The target is a ubiquitin-like domain-containing protein from Ceratobasidiaceae, possibly a single domain of it: MGSSGSKGTAPFQVRIRRATAADLWVQVTSRTTILEIKRKIFEDGAIPPNSQRLTWGGKVLDDDDATLESYGITTEVDVYVEFI

The starting design is a 93-residue minibinder: SEEEAVKFYMEVYKMSEDEARWAVSVGKKRGGEKGLYKFIYKVLSVSVKHQARQEGIDLSDEELKKAAREAFKKNPKAPLYHRFFEILDKLNQ

Co-folded model of the target and the binder:
Amino acid sequence: MGSSGSKGTAPFQVRIRRATAADLWVQVTSRTTILEIKRKIFEDGAIPPNSQRLTWGGKVLDDDDATLESYGITTEVDVYVEFI
Amino acid sequence: SEEEAVKFYMEVYKMSEDEARWAVSVGKKRGGEKGLYKFIYKVLSVSVKHQARQEGIDLSDEELKKAAREAFKKNPKAPLYHRFFEILDKLNQ
């Protein structure tokens, strides 16, 4: 079984936890930016990106241009979204 | 119209023109111009539910739909977000 070419960019799911609504699931890679996640949340959950505060492990993911891997997120995690 | 929807996103949610046009495109992909208005309704309903919860009220989707129908009958030309705020005030009575 030979390896394929896209190492380190395999897609995975991030579970988006919401206090008063059902969880959302977004497909991302480690190169996905915070803004891209916020846009996927808007598409599925109708929260405008600039009204979202994302947290992971108590850390606010506030650099829209940063990738998930820059925050150390490379596998499936739970991210909380807060409507602000 | 599409331009009214862009203005709505810019004014109510403080989006840039580019972000607003993107947000409009999300709704249009769901069903053209009718999809555009349906998605705006969803965005507003999420906002109204959030505001109500901050005031200690959990609105169901059915309660929102009922209130929206009543407000639309009362003021069919009012901007959509004013109708949702009127519904919230009415439910707090």

The site centres on a helical stretch of the target bearing R39, F42, E43 and D44, and the following loop from A46 to N50. Binder helices 1, 2 and 3 surround the target's F42, while helix 3 continues past its strand residue F83 to its loop residue T20.

All structures and binding outcomes here are computed, not measured. Each trial alters the incumbent, the best design so far, and a change is carried forward only if it improves predicted binding.

## Trial 1: W22F

W22, on binder helix 2, rests against target R39, F42 and P49. Engineered into the starting design, W22F is predicted to preserve binding. The smaller ring keeps R39 and F42 and trades P49 for target E43, while binder Y9 loses touch with F42. A single aromatic ring seems sufficient here.

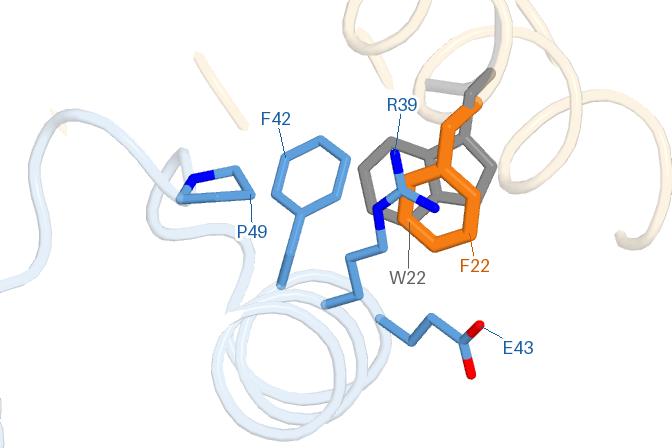
W22F beside target R39, F42, E43 and P49, with the old side chain gray, the new one orange and target residues blue. Dashes in these pictures mark polar contacts in a single prediction; the text counts only contacts that most of the models share.

## Trial 2: R53N

R53, on binder helix 3, lies against target T20. With R53N in place, the binder appears in the model to match the incumbent. Asparagine still reaches T20, which suggests that this contact needs neither the length nor the charge of arginine.

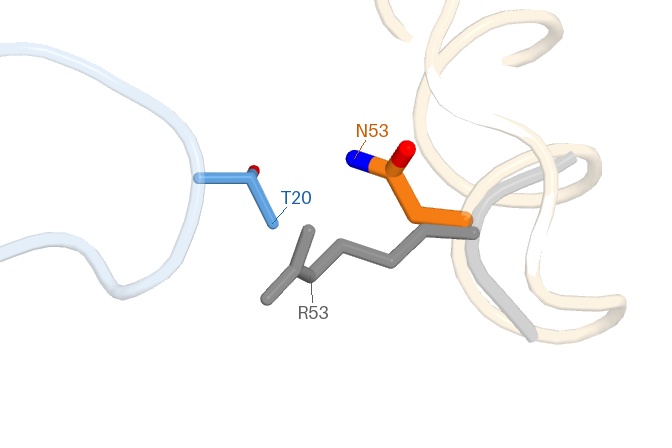
R53N shown with target T20.

## Trial 3: R53E

R53E reverses the charge of the same binder residue next to target T20. Introduced into this binder, it is a neutral change for predicted binding. Glutamate only grazes T20, so close contact at this edge of the site probably contributes little.

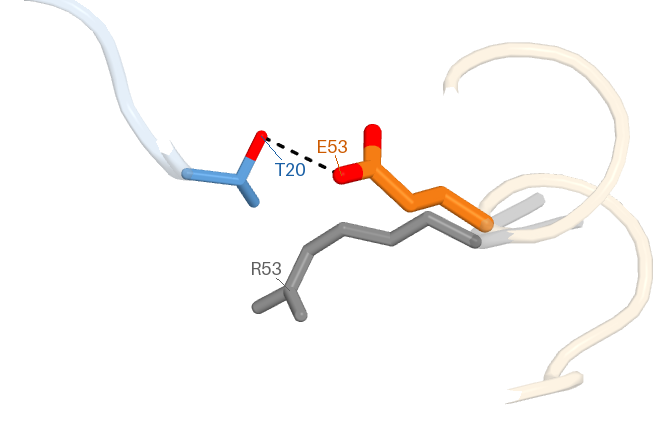
R53E shown with target T20.

## Trial 4: Y13W

Y13, on binder helix 1, sits against target P48 and hydrogen-bonds through its backbone to target N50. The Y13W mutation preserves computed binding. Tryptophan keeps both interactions, and binder V46 gains contact with target A46. The larger ring apparently offers the proline little that tyrosine does not.

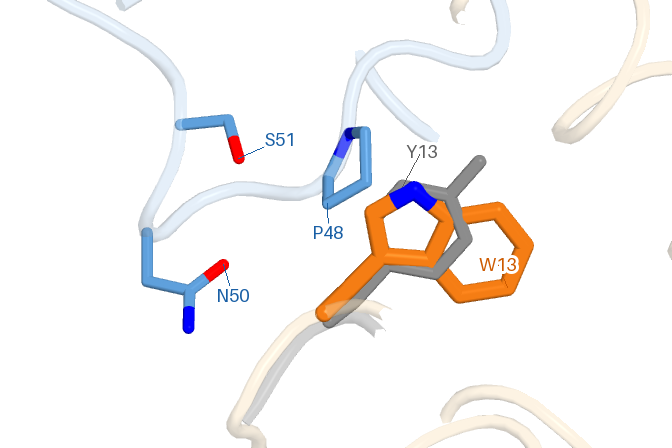
Y13W near target P48, N50 and S51.

## Trial 5: R30E

R30, on binder helix 2, donates a hydrogen bond to the backbone of target E43. With R30E in place, the binder is expected to match the incumbent. Glutamate cannot donate that bond and makes no lasting target contact. The bond may be worth little because water can satisfy an exposed carbonyl instead.

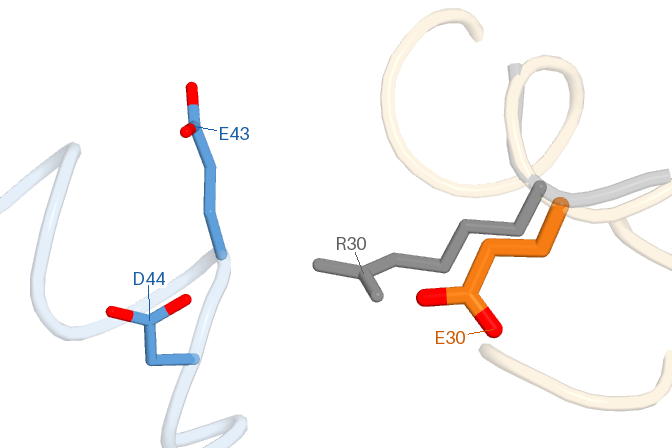
R30E near target E43 and D44.

## Trial 6: S47I

S47, on binder helix 3, only brushes target F83. Introduced here, S47I is a setback for predicted binding. Isoleucine engages F83 no better, and binder V43 loses its contact with target P48. The bulkier, branched side chain may shift how helix 3 sits against the target loop.

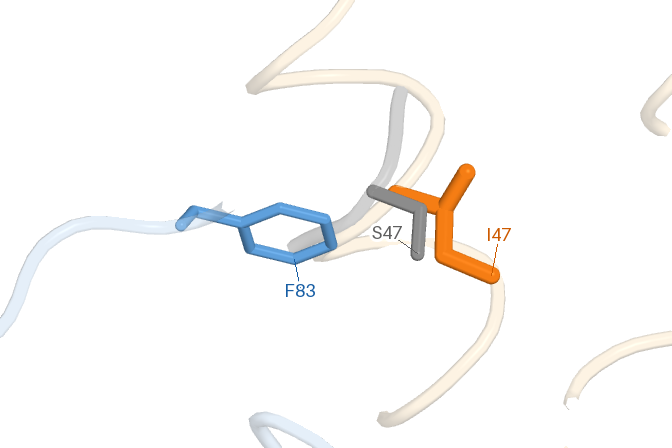
S47I shown with target F83.

## Trial 7: F39H

Binder F39, on helix 3, nestles against target F42 and A46. Engineered into the incumbent, F39H leaves modelled binding about the same. Histidine stays against F42 and adds a hydrogen bond to its backbone, but gives up A46. The polar gain plausibly offsets the lost nonpolar contact.

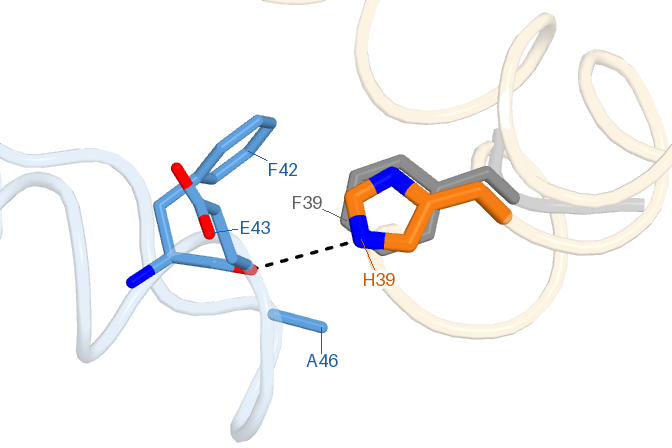
F39H beside target F42, E43 and A46.

## Trial 8: V43Y

Binder V43, on helix 3, fits among target F42, A46 and P48. With V43Y in place, the binder is predicted to underperform the incumbent by a wide margin. The complex can no longer be modelled reliably, so no new contacts can be assigned. Tyrosine is probably too large for the space that valine fills.

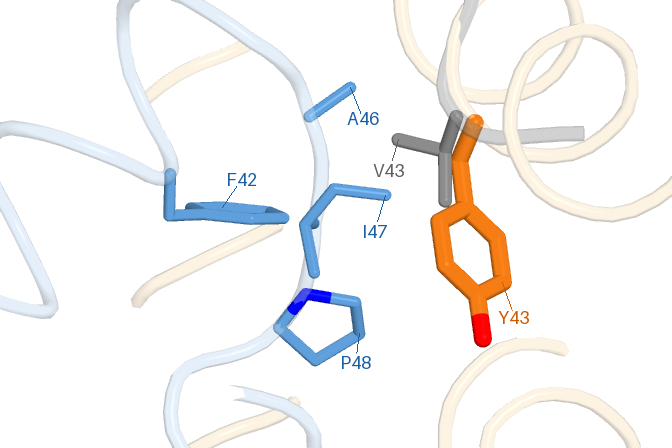
V43Y with target F42, A46, I47 and P48.

## Trial 9: R83G

Binder R83, on helix 5, has no persistent contact with the target. Introduced into this binder, R83G is an improvement for predicted binding and is carried forward. Glycine makes no lasting contact either, so the contacts do not explain the gain. Removing a long, charged side chain may alter how the binder's helices settle.

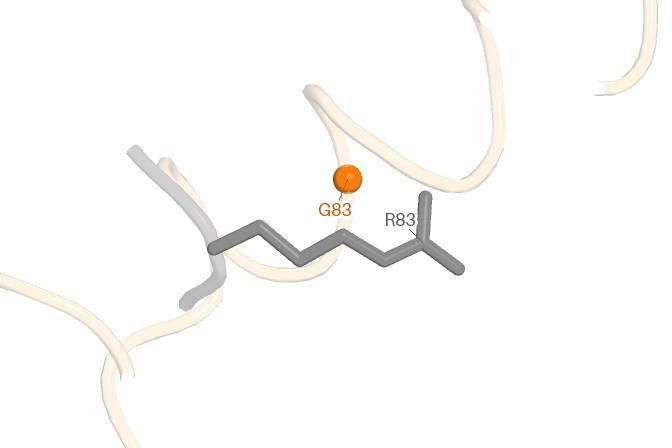
R83G, with the old binder laid onto the new pose and no target residue close enough to draw.

## Trial 10: L80E

L80, also on binder helix 5, does not engage the target. Engineered into the new incumbent, L80E loosens predicted binding. Glutamate likewise stays off the target, which points to an indirect effect. One possibility is that leucine supports the binder's own hydrophobic packing, where a charge would be costly.

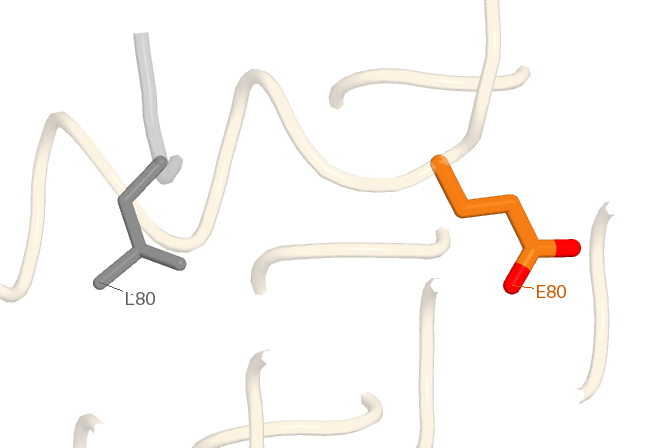
L80E, with the old binder overlaid on the new pose and no target residue within drawing range.

## Trial 11: A5P

A5, early in binder helix 1, lies away from the interface. With A5P in place, the binder is predicted to outbind the incumbent, and A5P/R83G becomes the new incumbent. Proline forms no stable target contact, leaving the cause uncertain. It is better tolerated near a helix's start than in its middle, and might stiffen this end of the chain.

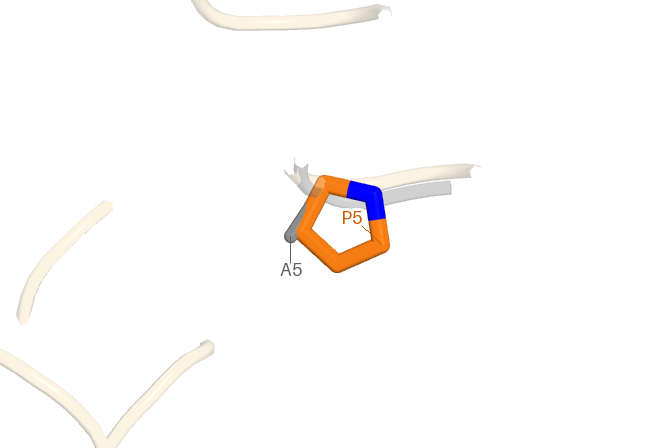
A5P, with no target residue near enough to show.

## Trial 12: G83E

G83E replaces the glycine now on binder helix 5, which is clear of the target. It is a neutral change for computed binding, so glycine stays. Glutamate also finds no target partner. Since both residues serve, the earlier gain may owe more to losing arginine than to glycine's flexibility.

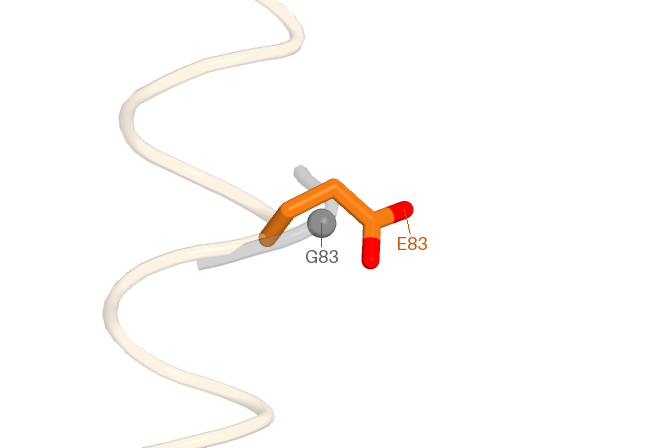
G83E, with no target residue close enough to draw.

## Trial 13: H50A

Binder H50, on helix 3, leans on target F83. Engineered into the incumbent, H50A is predicted to preserve binding. Alanine still meets F83, and binder S47 now lies against that ring too. The two small side chains may together replace the surface that histidine supplies.

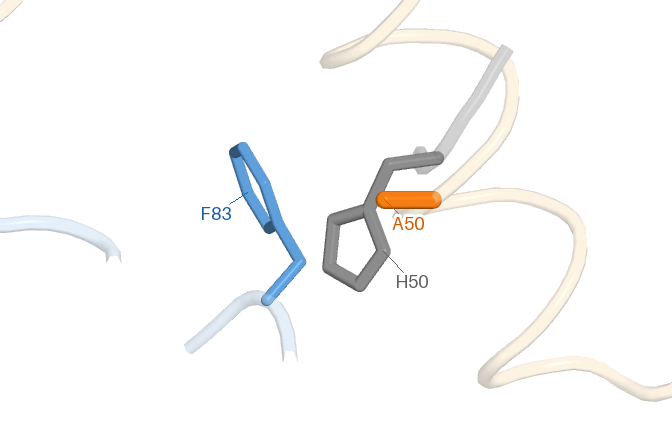
H50A beside target F83.

## Trial 14: K14R

K14, in the loop after binder helix 1, makes only glancing contact with target N50. With K14R in place, the modelled binder matches the incumbent. Arginine keeps the positive charge and is just as marginal at N50, so its extra hydrogen-bonding capacity seems to go unused.

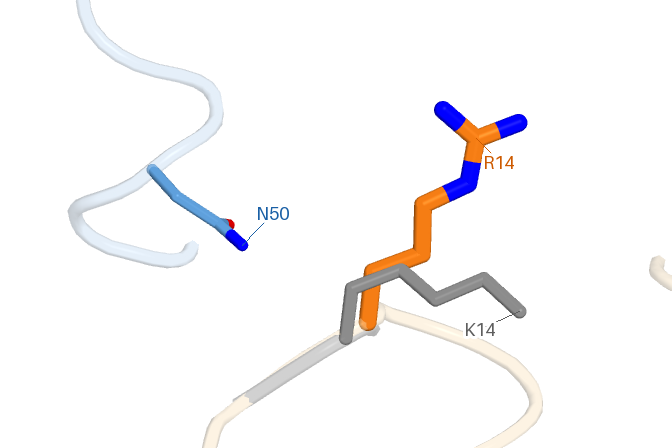
K14R near target N50.

## Trial 15: V26R

V26, on binder helix 2, touches target F42 and E43. Introduced into this binder, V26R is neutral for predicted binding. Arginine leaves F42 and forms a salt bridge with E43. Binder W22 and R30 also close in on E43, while W22 loses target P49. The new charge pair and the rearranged packing appear to balance out.

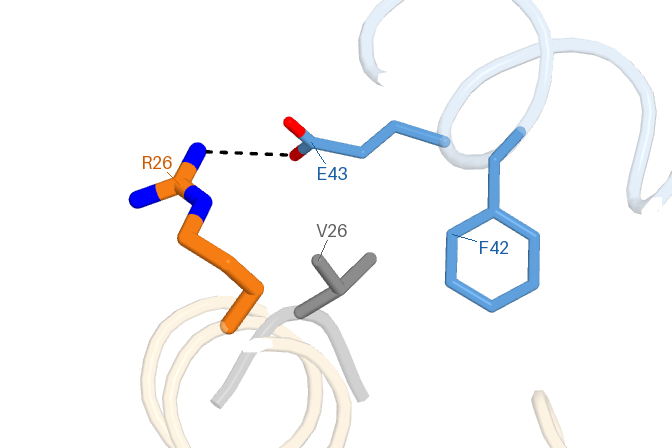
V26R beside target F42 and E43.

## Trial 16: Y9F

Y9, on binder helix 1, flanks target F42. The Y9F mutation, which removes only the hydroxyl, preserves computed binding. The ring now just skims F42, binder V26 loses that residue, and binder F39 loses target A46. The interface evidently has some slack in these surrounding contacts.

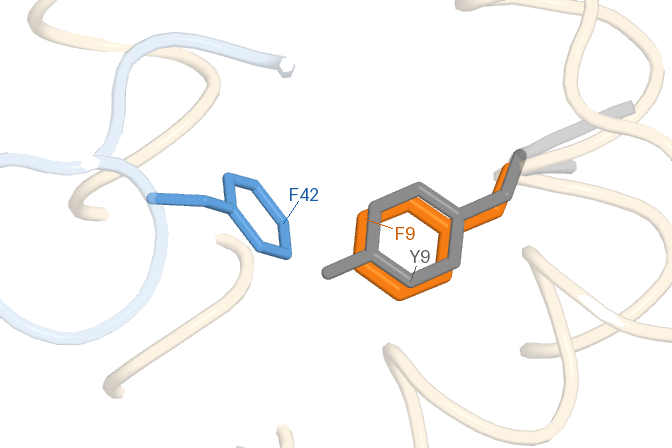
Y9F shown with target F42.

## Trial 17: A23I

A23, on binder helix 2, lies directly against target F42. With A23I in place, the binder is predicted to fall far short of the incumbent. Isoleucine still contacts F42, but binder Y9 and V26 no longer do. Y9F weakens the same contacts without a predicted penalty, so their loss alone is an unlikely explanation. More probably, the added bulk keeps F42 from seating between the helices.

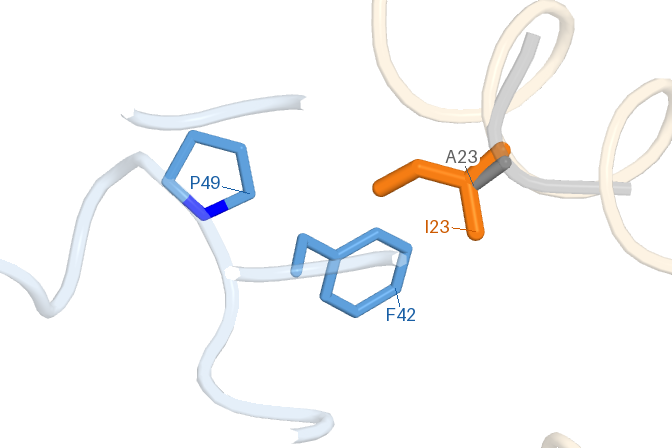
A23I near target F42 and P49.

## Trial 18: Y13N

Y13N removes the ring from binder Y13, the residue that meets target P48 and N50. Introduced into the incumbent, it is a neutral change for modelled binding. Asparagine retains both the P48 contact and the backbone hydrogen bond to N50. With tyrosine, tryptophan and asparagine all accepted, backbone placement seems to matter more here than side-chain identity.

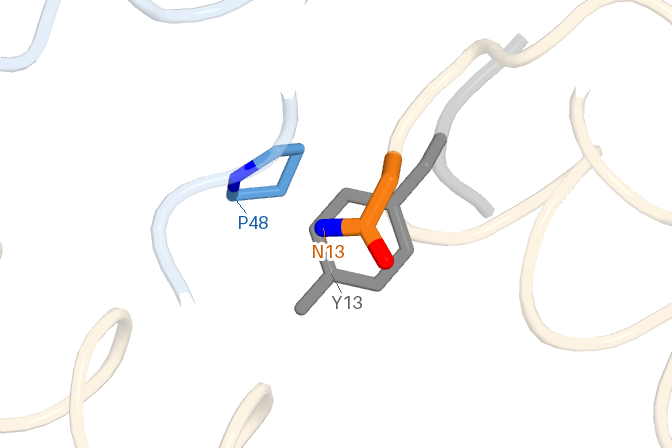
Y13N beside target P48.

## The final design

The best design overall is A5P/R83G: SEEEPVKFYMEVYKMSEDEARWAVSVGKKRGGEKGLYKFIYKVLSVSVKHQARQEGIDLSDEELKKAAREAFKKNPKAPLYHGFFEILDKLNQ

Its predicted binding is far better than that of the start, and its interface is modelled with confidence. Although neither changed residue engages the target, several contacts differ. Binder E19 forms a salt bridge with target R39, binder R53 adds a hydrogen bond to target T20, and binder F39 also reaches target E43. Binder K42 stays against target A46 but loses its hydrogen bond to the backbone of target D44. No trial isolates what these shifts contribute.

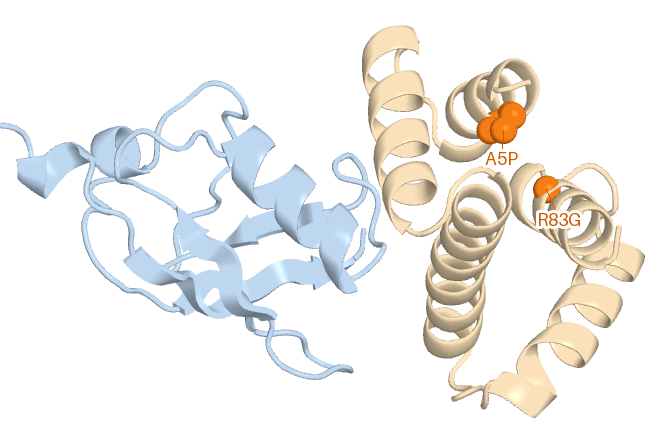
The whole final complex, with the target pale blue, the binder pale orange and the changes A5P/R83G as orange spheres.

## What this target wants

The predictions favor a snug, largely nonpolar cradle for target F42, A46 and P48, built from binder positions 9, 13, 22, 23, 26, 39 and 43. The most sensitive of those tested are 23 and 43, where compact alanine and valine do far better than isoleucine and tyrosine, respectively. Around them, positions 9, 22 and 39 each accept another ring, position 26 takes valine or a salt-bridging arginine, and position 13 keeps its backbone hydrogen bond with very different side chains.

The edges are more permissive in the models. Binder position 50 can meet target F83 with histidine or alanine, and positions 30 and 53 tolerate charge reversal. Away from the interface, the predictions favor proline at binder position 5, leucine at 80, and glycine or glutamate over arginine at 83. They argue against glutamate at 80, isoleucine at 47 and, above all, extra bulk at 23 or 43, where the binder closes around the target's F42.